The target is a lipocalin-like protein from Sphingobacterium. The site lies across its strands and adjoining loops, including the stretch from T85 to D97, the loop bearing H68 and P70, and a patch around T38, Y41 and D48.

Target sequence: MITQLQKQYGGTWIDRKTTRCLQITFDNDQFVTIIDWTRKYQSREHGDVYKAYIKKDTLVMPEDKDHHAPYSEITIENNKLIYRTKSTGIQKISIWDKQVFSRK

The binder is a nanobody, numbered sequentially along its chain, and each mutant is made from the running best. All structures and outcomes here come from computation, and none has been measured by experiment.

Starting binder: EVQLVESGGGLVQPGGSLRLSCAASGRTYRILEIGWFRQAPGQEREFVALIRWSDGGTDYSDSAKGRFTISRDNAKNTVYLQMNSLKPEDTGVYFCAASDILKSGVLYWGQGTQVTVSS

The two are predicted to dock like this:
Amino acid sequence: MITQLQKQYGGTWIDRKTTRCLQITFDNDQFVTIIDWTRKYQSREHGDVYKAYIKKDTLVMPEDKDHHAPYSEITIENNKLIYRTKSTGIQKISIWDKQVFSRK
Amino acid sequence: EVQLVESGGGLVQPGGSLRLSCAASGRTYRILEIGWFRQAPGQEREFVALIRWSDGGTDYSDSAKGRFTISRDNAKNTVYLQMNSLKPEDTGVYFCAASDILKSGVLYWGQGTQVTVSS
């Protein structure tokens, strides 16, 4: 039943510290579309658009080395959206980054 | 994309101090880590210090510990390297580097600023 996940994840989220925004729209029971922009620097129309897989209660973006896309996961915890990304630091070591978003 | 511009290099006597600046512009919200490398003539670039954008955590090379301090001014998107007790072996071109949260394995580099420690 996709409706509960749609209520939990769907819509627009903001990290007010950075003004990064995520708009999450459910395409089907396997994927969501995410529009990702930083309001201080760009409009939504110029944001990044990508898909995430629905894996149980988690949205997952698999690593894609050909496009330099890191592995990422998105969850809901205490009515906050938690975006975790496994990226590479300046010493070429993998580092988990966590960013917290609130509903807009 | 992130652009980095270094400044603050110069000539200093042994035991002296310099403060380097790295001004970041562009998609600075993408920065995961930002820091400094240095390169002496004929040598490979070596890590000096870093600061993690999200939480301010720092790390230093063995040669920098106790003498150098990395810090940032979030309002100006600027990172500083305070270098104290400078030695001739600290001479080299100092480069600012930043990594991108959303582009794994991609580093942005500044053009470098020369630091010369000599009598």

How should the R30S mutant rank against the running best in predicted binding? About level, so the starting design stays. In CDR1, R30 forms a salt bridge with the target's D48, while serine makes no lasting contact. That bridge appears to be dispensable here.

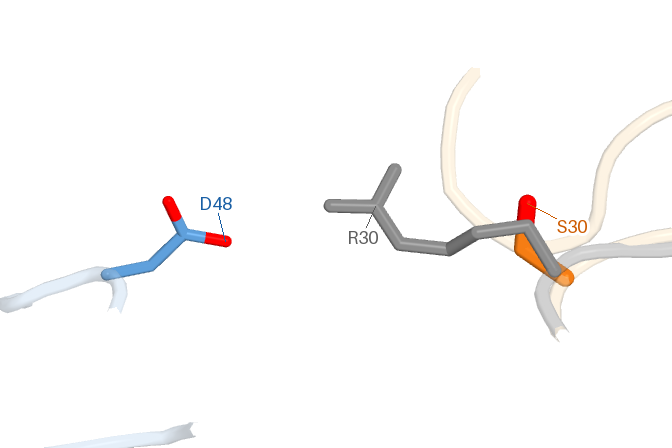
R30S near the target's D48, with the old side chain gray, the new one orange and target residues blue. Dashes in these pictures mark polar contacts in a single prediction; the text follows the consensus of the predictions, so the two can differ.

Does S104Y give better predicted affinity than the running best? No, about equal, and it is not kept. This CDR3 position retains its backbone hydrogen bonds to the target's H68 and its contact with P70. Tyrosine trades serine's hydrogen bond to target T88 for one to S94 and rests against S87, while binder G105 picks up T88. The exchanges seem to balance.

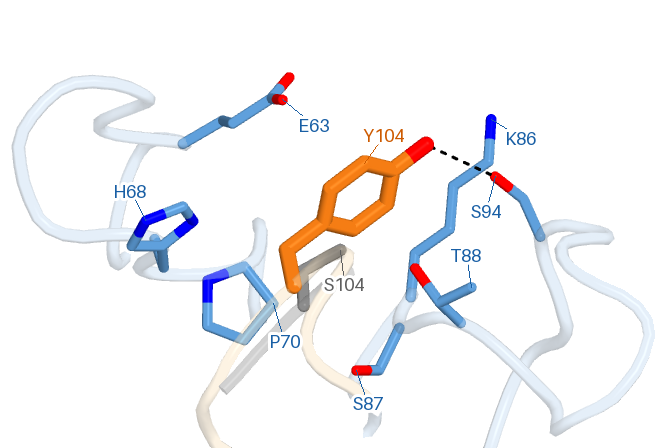
S104Y among target residues H68, P70, S87, T88 and S94.

Does L32I reduce the binder's modelled hold on the target? Yes, and the edit is dropped. Leucine in CDR1 lies against the target's S87, I95 and D97, but isoleucine reaches only I95, and binder L107 also loses target K92. The two side chains are similarly hydrophobic, so branching closer to the backbone probably spoils the fit.

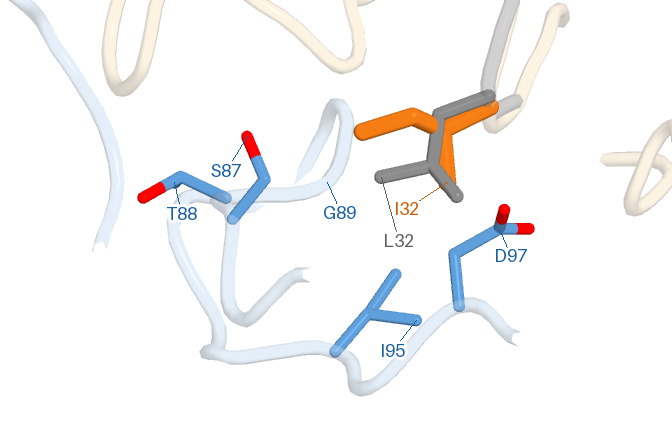
L32I beside target residues S87, I95 and D97.

Where should G35S rank in predicted binding? Below the running best, which stays. Glycine at the end of CDR1 only grazes the target's I90, and serine presses against it. CDR1 gains contacts with target T18, Y41 and Q42, but binder L50 loses I90, Y29 loses Y41 and R30 loses its salt bridge. Even a small side chain here may shift how the binder sits.

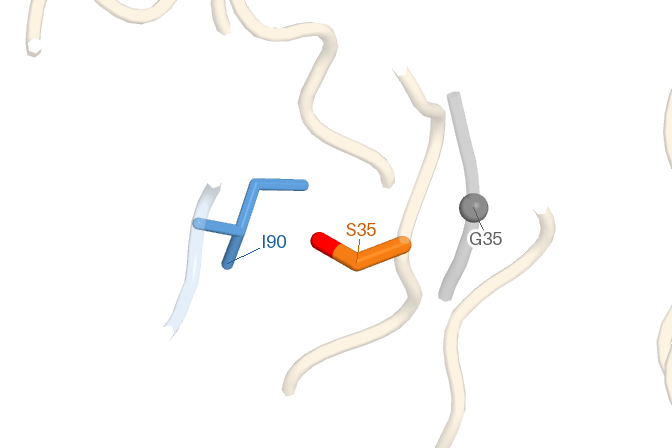
G35S next to the target's I90.

Is L102R predicted to improve affinity? Yes, and this mutant becomes the running best. Leucine in CDR3 makes only glancing contacts, whereas arginine forms salt bridges with the target's D36 and D48, and binder G105 gains a backbone hydrogen bond to target T88. Pairing with the acidic residues apparently outweighs the nearby positive charge of target R20.

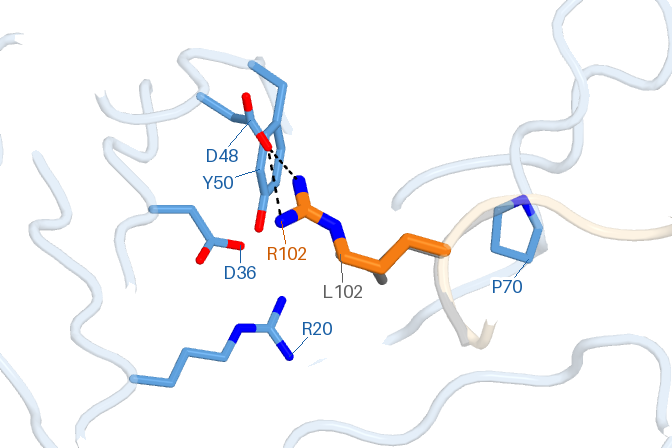
L102R with target residues R20, D36, D48 and Y50.

Do L32R and L107I together weaken the predicted hold? Yes, greatly, and neither is kept. R32 hydrogen-bonds to the target's S87 but gives up I95 and D97. In CDR3, I107 loses leucine's contacts with target I90 and K92, and binder S99 lets go of T88 and I90. A few new contacts elsewhere seem not to compensate, though the two edits' shares cannot be separated.

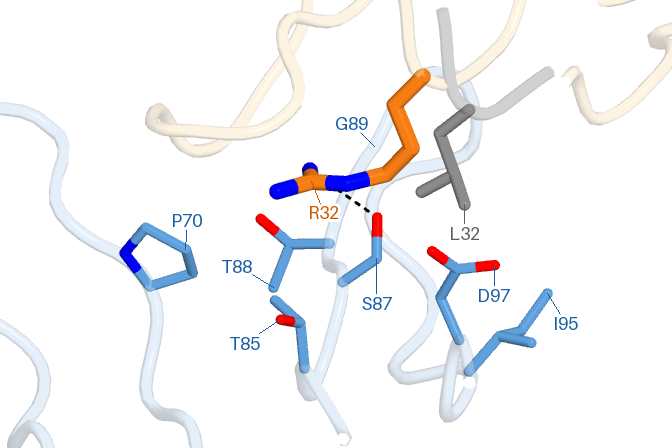
L32R among target residues S87, I95 and D97.

How should S99N rank against the running best in modelled binding? Far below, so it is discarded. Serine in CDR3 hydrogen-bonds to the backbone of the target's T88 and nestles against G89 and I90. Asparagine keeps only the hydrogen bond, while binder L32 and D100 lose target S87 and E33 loses G89. The larger side chain probably pushes the surfaces apart.

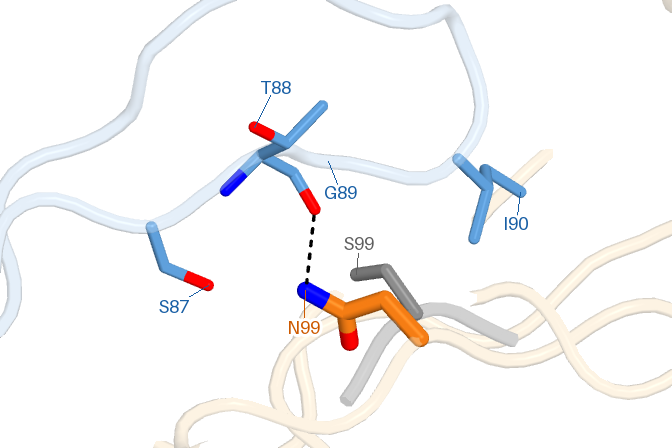
S99N beside target residues S87, T88, G89 and I90.

Does T28I give better predicted affinity? No, about the same, and threonine stays. This CDR1 position exchanges a hydrogen bond to the target's Y41 for nonpolar contact with it. Tyrosine offers both a hydroxyl and a ring, which may explain why either partner serves.

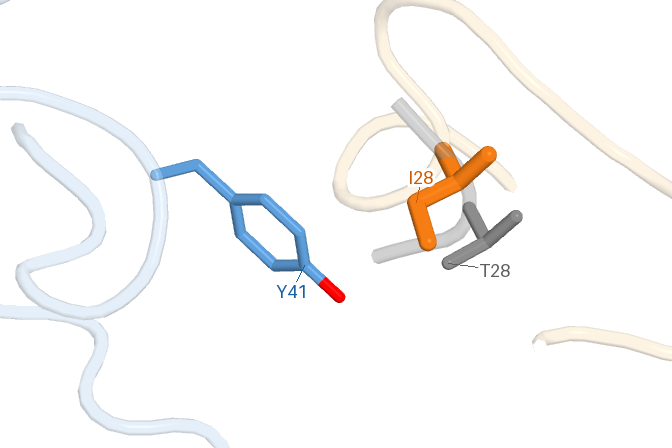
T28I next to the target's Y41.

Do G35Q and D59W reduce the computed hold? Yes, severely, and both are dropped. Originally G35 skims the target's I90, and D59 in CDR2 skims Q91. The mutant cannot be placed reliably on the target, so there are no new contacts to interpret. Crowding at position 35 would agree with G35S, but the bulky tryptophan could also contribute.

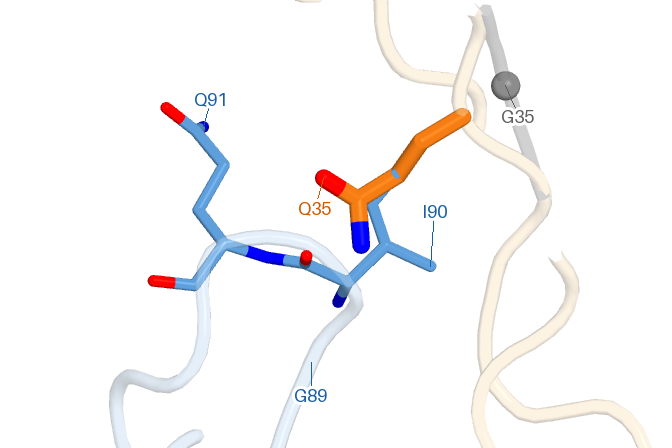
G35Q, with the mutant laid onto the earlier design's pose, near target residues G89, I90 and Q91.

Where does L107R stand in predicted binding? Far below the running best, so leucine stays. It lies against the target's I90 and K92, whereas the arginine mutant finds no convincing pose. A positive charge is plausibly a poor match for a hydrophobic side chain and a neighbouring lysine.

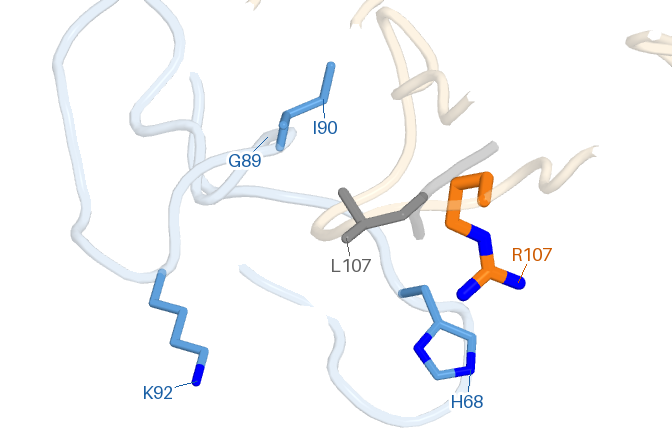
L107R near target residues G89, I90 and K92.

Is S104L expected to give better affinity than the running best? Yes, and it is carried forward alongside L102R. Leucine gives up serine's hydrogen bond to the target's T88 but keeps the backbone bonds to H68 and fits against E63, H68, P70 and S87. Since tyrosine brought no gain, albeit before L102R, the benefit probably depends on shape as well as added bulk.

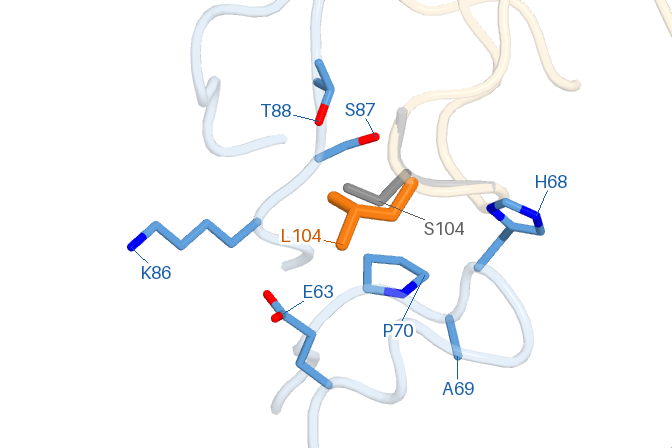
S104L among target residues E63, H68, P70, S87 and T88.

Do Y29N and D59K loosen the predicted hold? No, it becomes firmer, and both join the running best. In CDR1, tyrosine contacts the target's T38, Y41 and Q42. Asparagine instead settles against R20, D36 and W37, with hydrogen bonds to D36, D48 and, through its backbone, T38. K59 hydrogen-bonds to target Q91, which aspartate scarcely reached.

The surroundings adjust too. Binder R27 and T28 gain hydrogen bonds to target H46 and T38, and binder R52 pairs with target D97. Binder R102 leaves both D36 and the like-charged R20, and L104 loses one of its bonds to H68. The richer polar network may explain the gain, but neither edit can be credited alone.

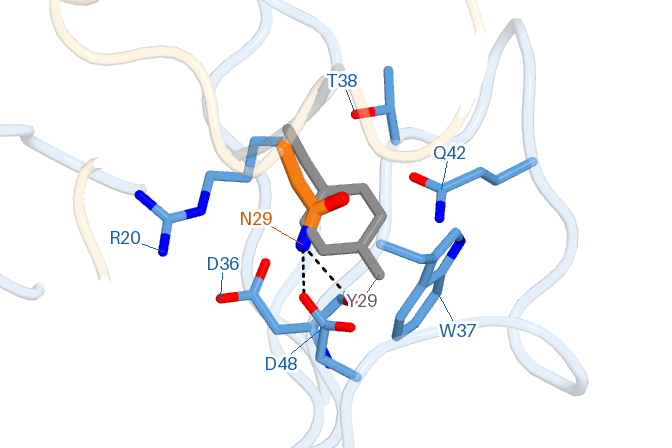
Y29N, with the old binder laid onto the new pose, among target residues R20, D36, W37, T38 and D48.

How should G26R rank in predicted binding? Level with the running best, which is unchanged. Glycine in CDR1 brushes the target's Q42, and arginine merely brushes Y41. Binder R27 loses its hydrogen bond to target H46 at little apparent cost. Position 26 seems to lie at the fringe of the site.

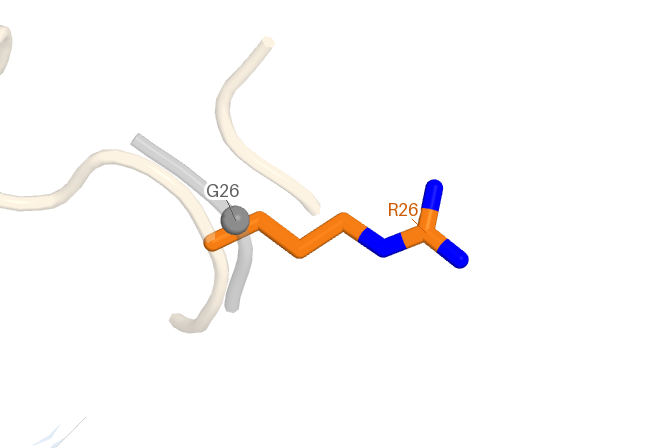
G26R, with no target residue close enough to be drawn.

Does A98V improve the modelled affinity? No, it is about equal, and alanine stays. Both side chains at the base of CDR3 only graze the target's I90. Binder L32 and E33 lose target I95 and G89, and N29 swaps a bond to T38 for one to Q42, while binder L50 and R52 gain Q91 and I95. These shifts appear to cancel.

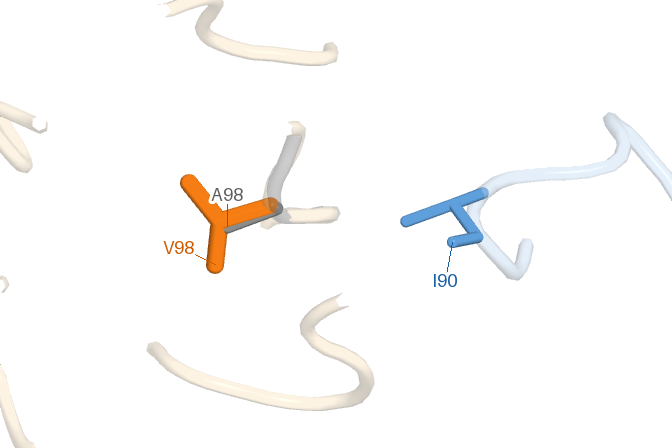
A98V near the target's I90.

Do R27Q and G35V reduce the predicted hold? Yes, by a wide margin, and neither is retained. Arginine in CDR1 bonds to the backbone of the target's H46 and forms a salt bridge with D48, while glutamine offers only a hydrogen bond to D48. Valine presses on target I90, and binder E33 loses its packing against G89 and I90. Crowding at 35 again fits, though the lost charge may matter too.

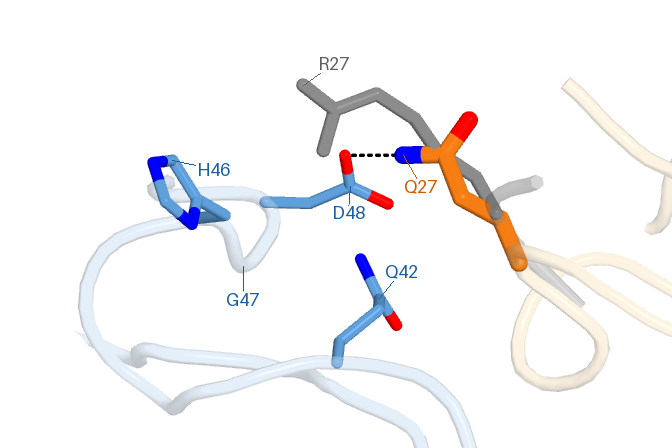
R27Q near target residues Q42, H46, G47 and D48.

How should the mutant with G26L and L107H rank in computed binding? Far below the running best, so it is set aside. L26 makes no persistent contact. H107 keeps the target's I90, reaches K92 and hydrogen-bonds to the backbone of G89, yet binder R27 and T28 lose their bonds to target H46, D48 and T38. Either edit could be responsible, and extra contacts at one position evidently need not improve the whole interface.

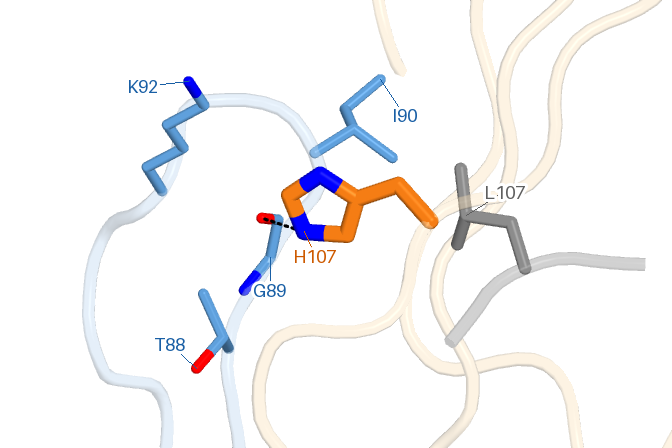
L107H beside target residues G89, I90 and K92.

Does A98L give better predicted affinity? No, poorer, and it is not kept. Leucine, like alanine, hardly meets the target's I90, and the shifts elsewhere largely repeat those of A98V, without binder R52 gaining target I95. The contacts do not clearly explain the difference, though leucine may be too large for this spot within the binder.

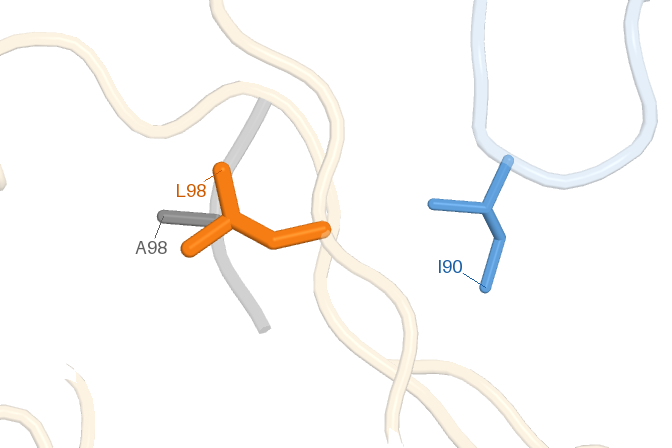
A98L near the target's I90.

Does S99D weaken the modelled hold? Yes, sharply, and serine stays. Aspartate still touches the target's G89 but loses I90 and the hydrogen bond to the backbone of T88. Binder L32 and I101 also lose target S87. As with asparagine, extra size probably disturbs a snug fit, and aspartate normally cannot donate a hydrogen bond as serine does.

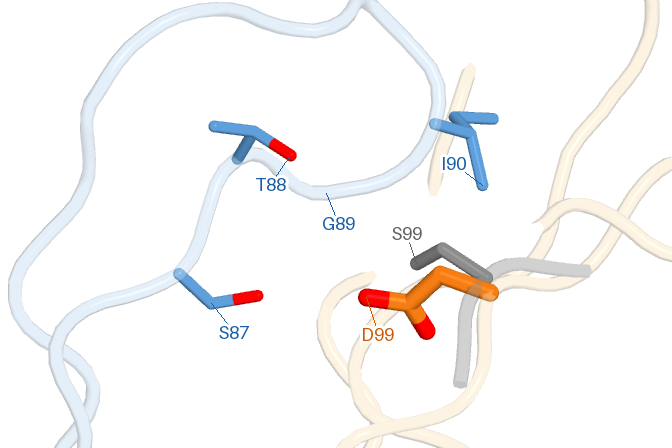
S99D beside target residues S87, T88, G89 and I90.

The best design overall carries Y29N, D59K, L102R and S104L. It is predicted to bind far better than the starting design, and its interface is modelled with confidence.

Final binder: EVQLVESGGGLVQPGGSLRLSCAASGRTNRILEIGWFRQAPGQEREFVALIRWSDGGTKYSDSAKGRFTISRDNAKNTVYLQMNSLKPEDTGVYFCAASDIRKLGVLYWGQGTQVTVSS

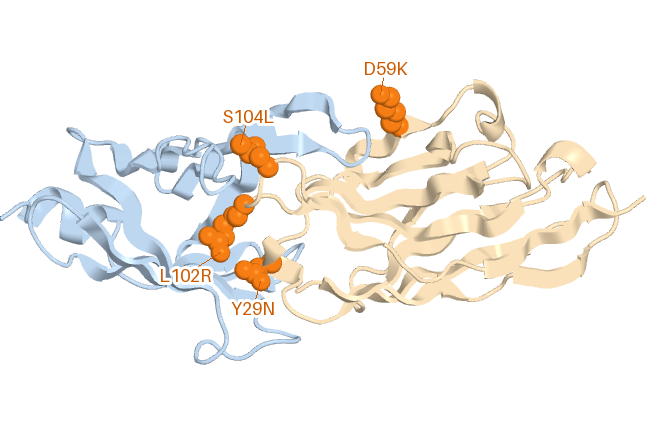
The whole final complex, with the target pale blue, the binder pale orange and the side chains that differ from the start as orange spheres.

The predictions favor a close fit around the target's S87 to I90, where binder E33, F37, L50, S99 and L107 gather on I90 and binder I101 and G105 make backbone hydrogen bonds to S87 and T88. In the binder, this region is best served by a small hydrogen-bond donor, serine, at 99, glycine at 35, and leucine at 32 and 107. Leucine at 104 suits the surface formed by the target's H68 and P70.

At the target's acidic D36 and D48, the predictions favor positive charge and hydrogen-bond donors, supplied by binder R102, R27 and N29. N29 is supported only together with K59, which reaches target Q91. Binder positions 26, 28 and 30 each tolerate the one substitution tested alone. The changes to avoid are a side chain at 35, a larger or acidic residue at 99, isoleucine at 32, arginine at 107, and bulk beyond valine at 98.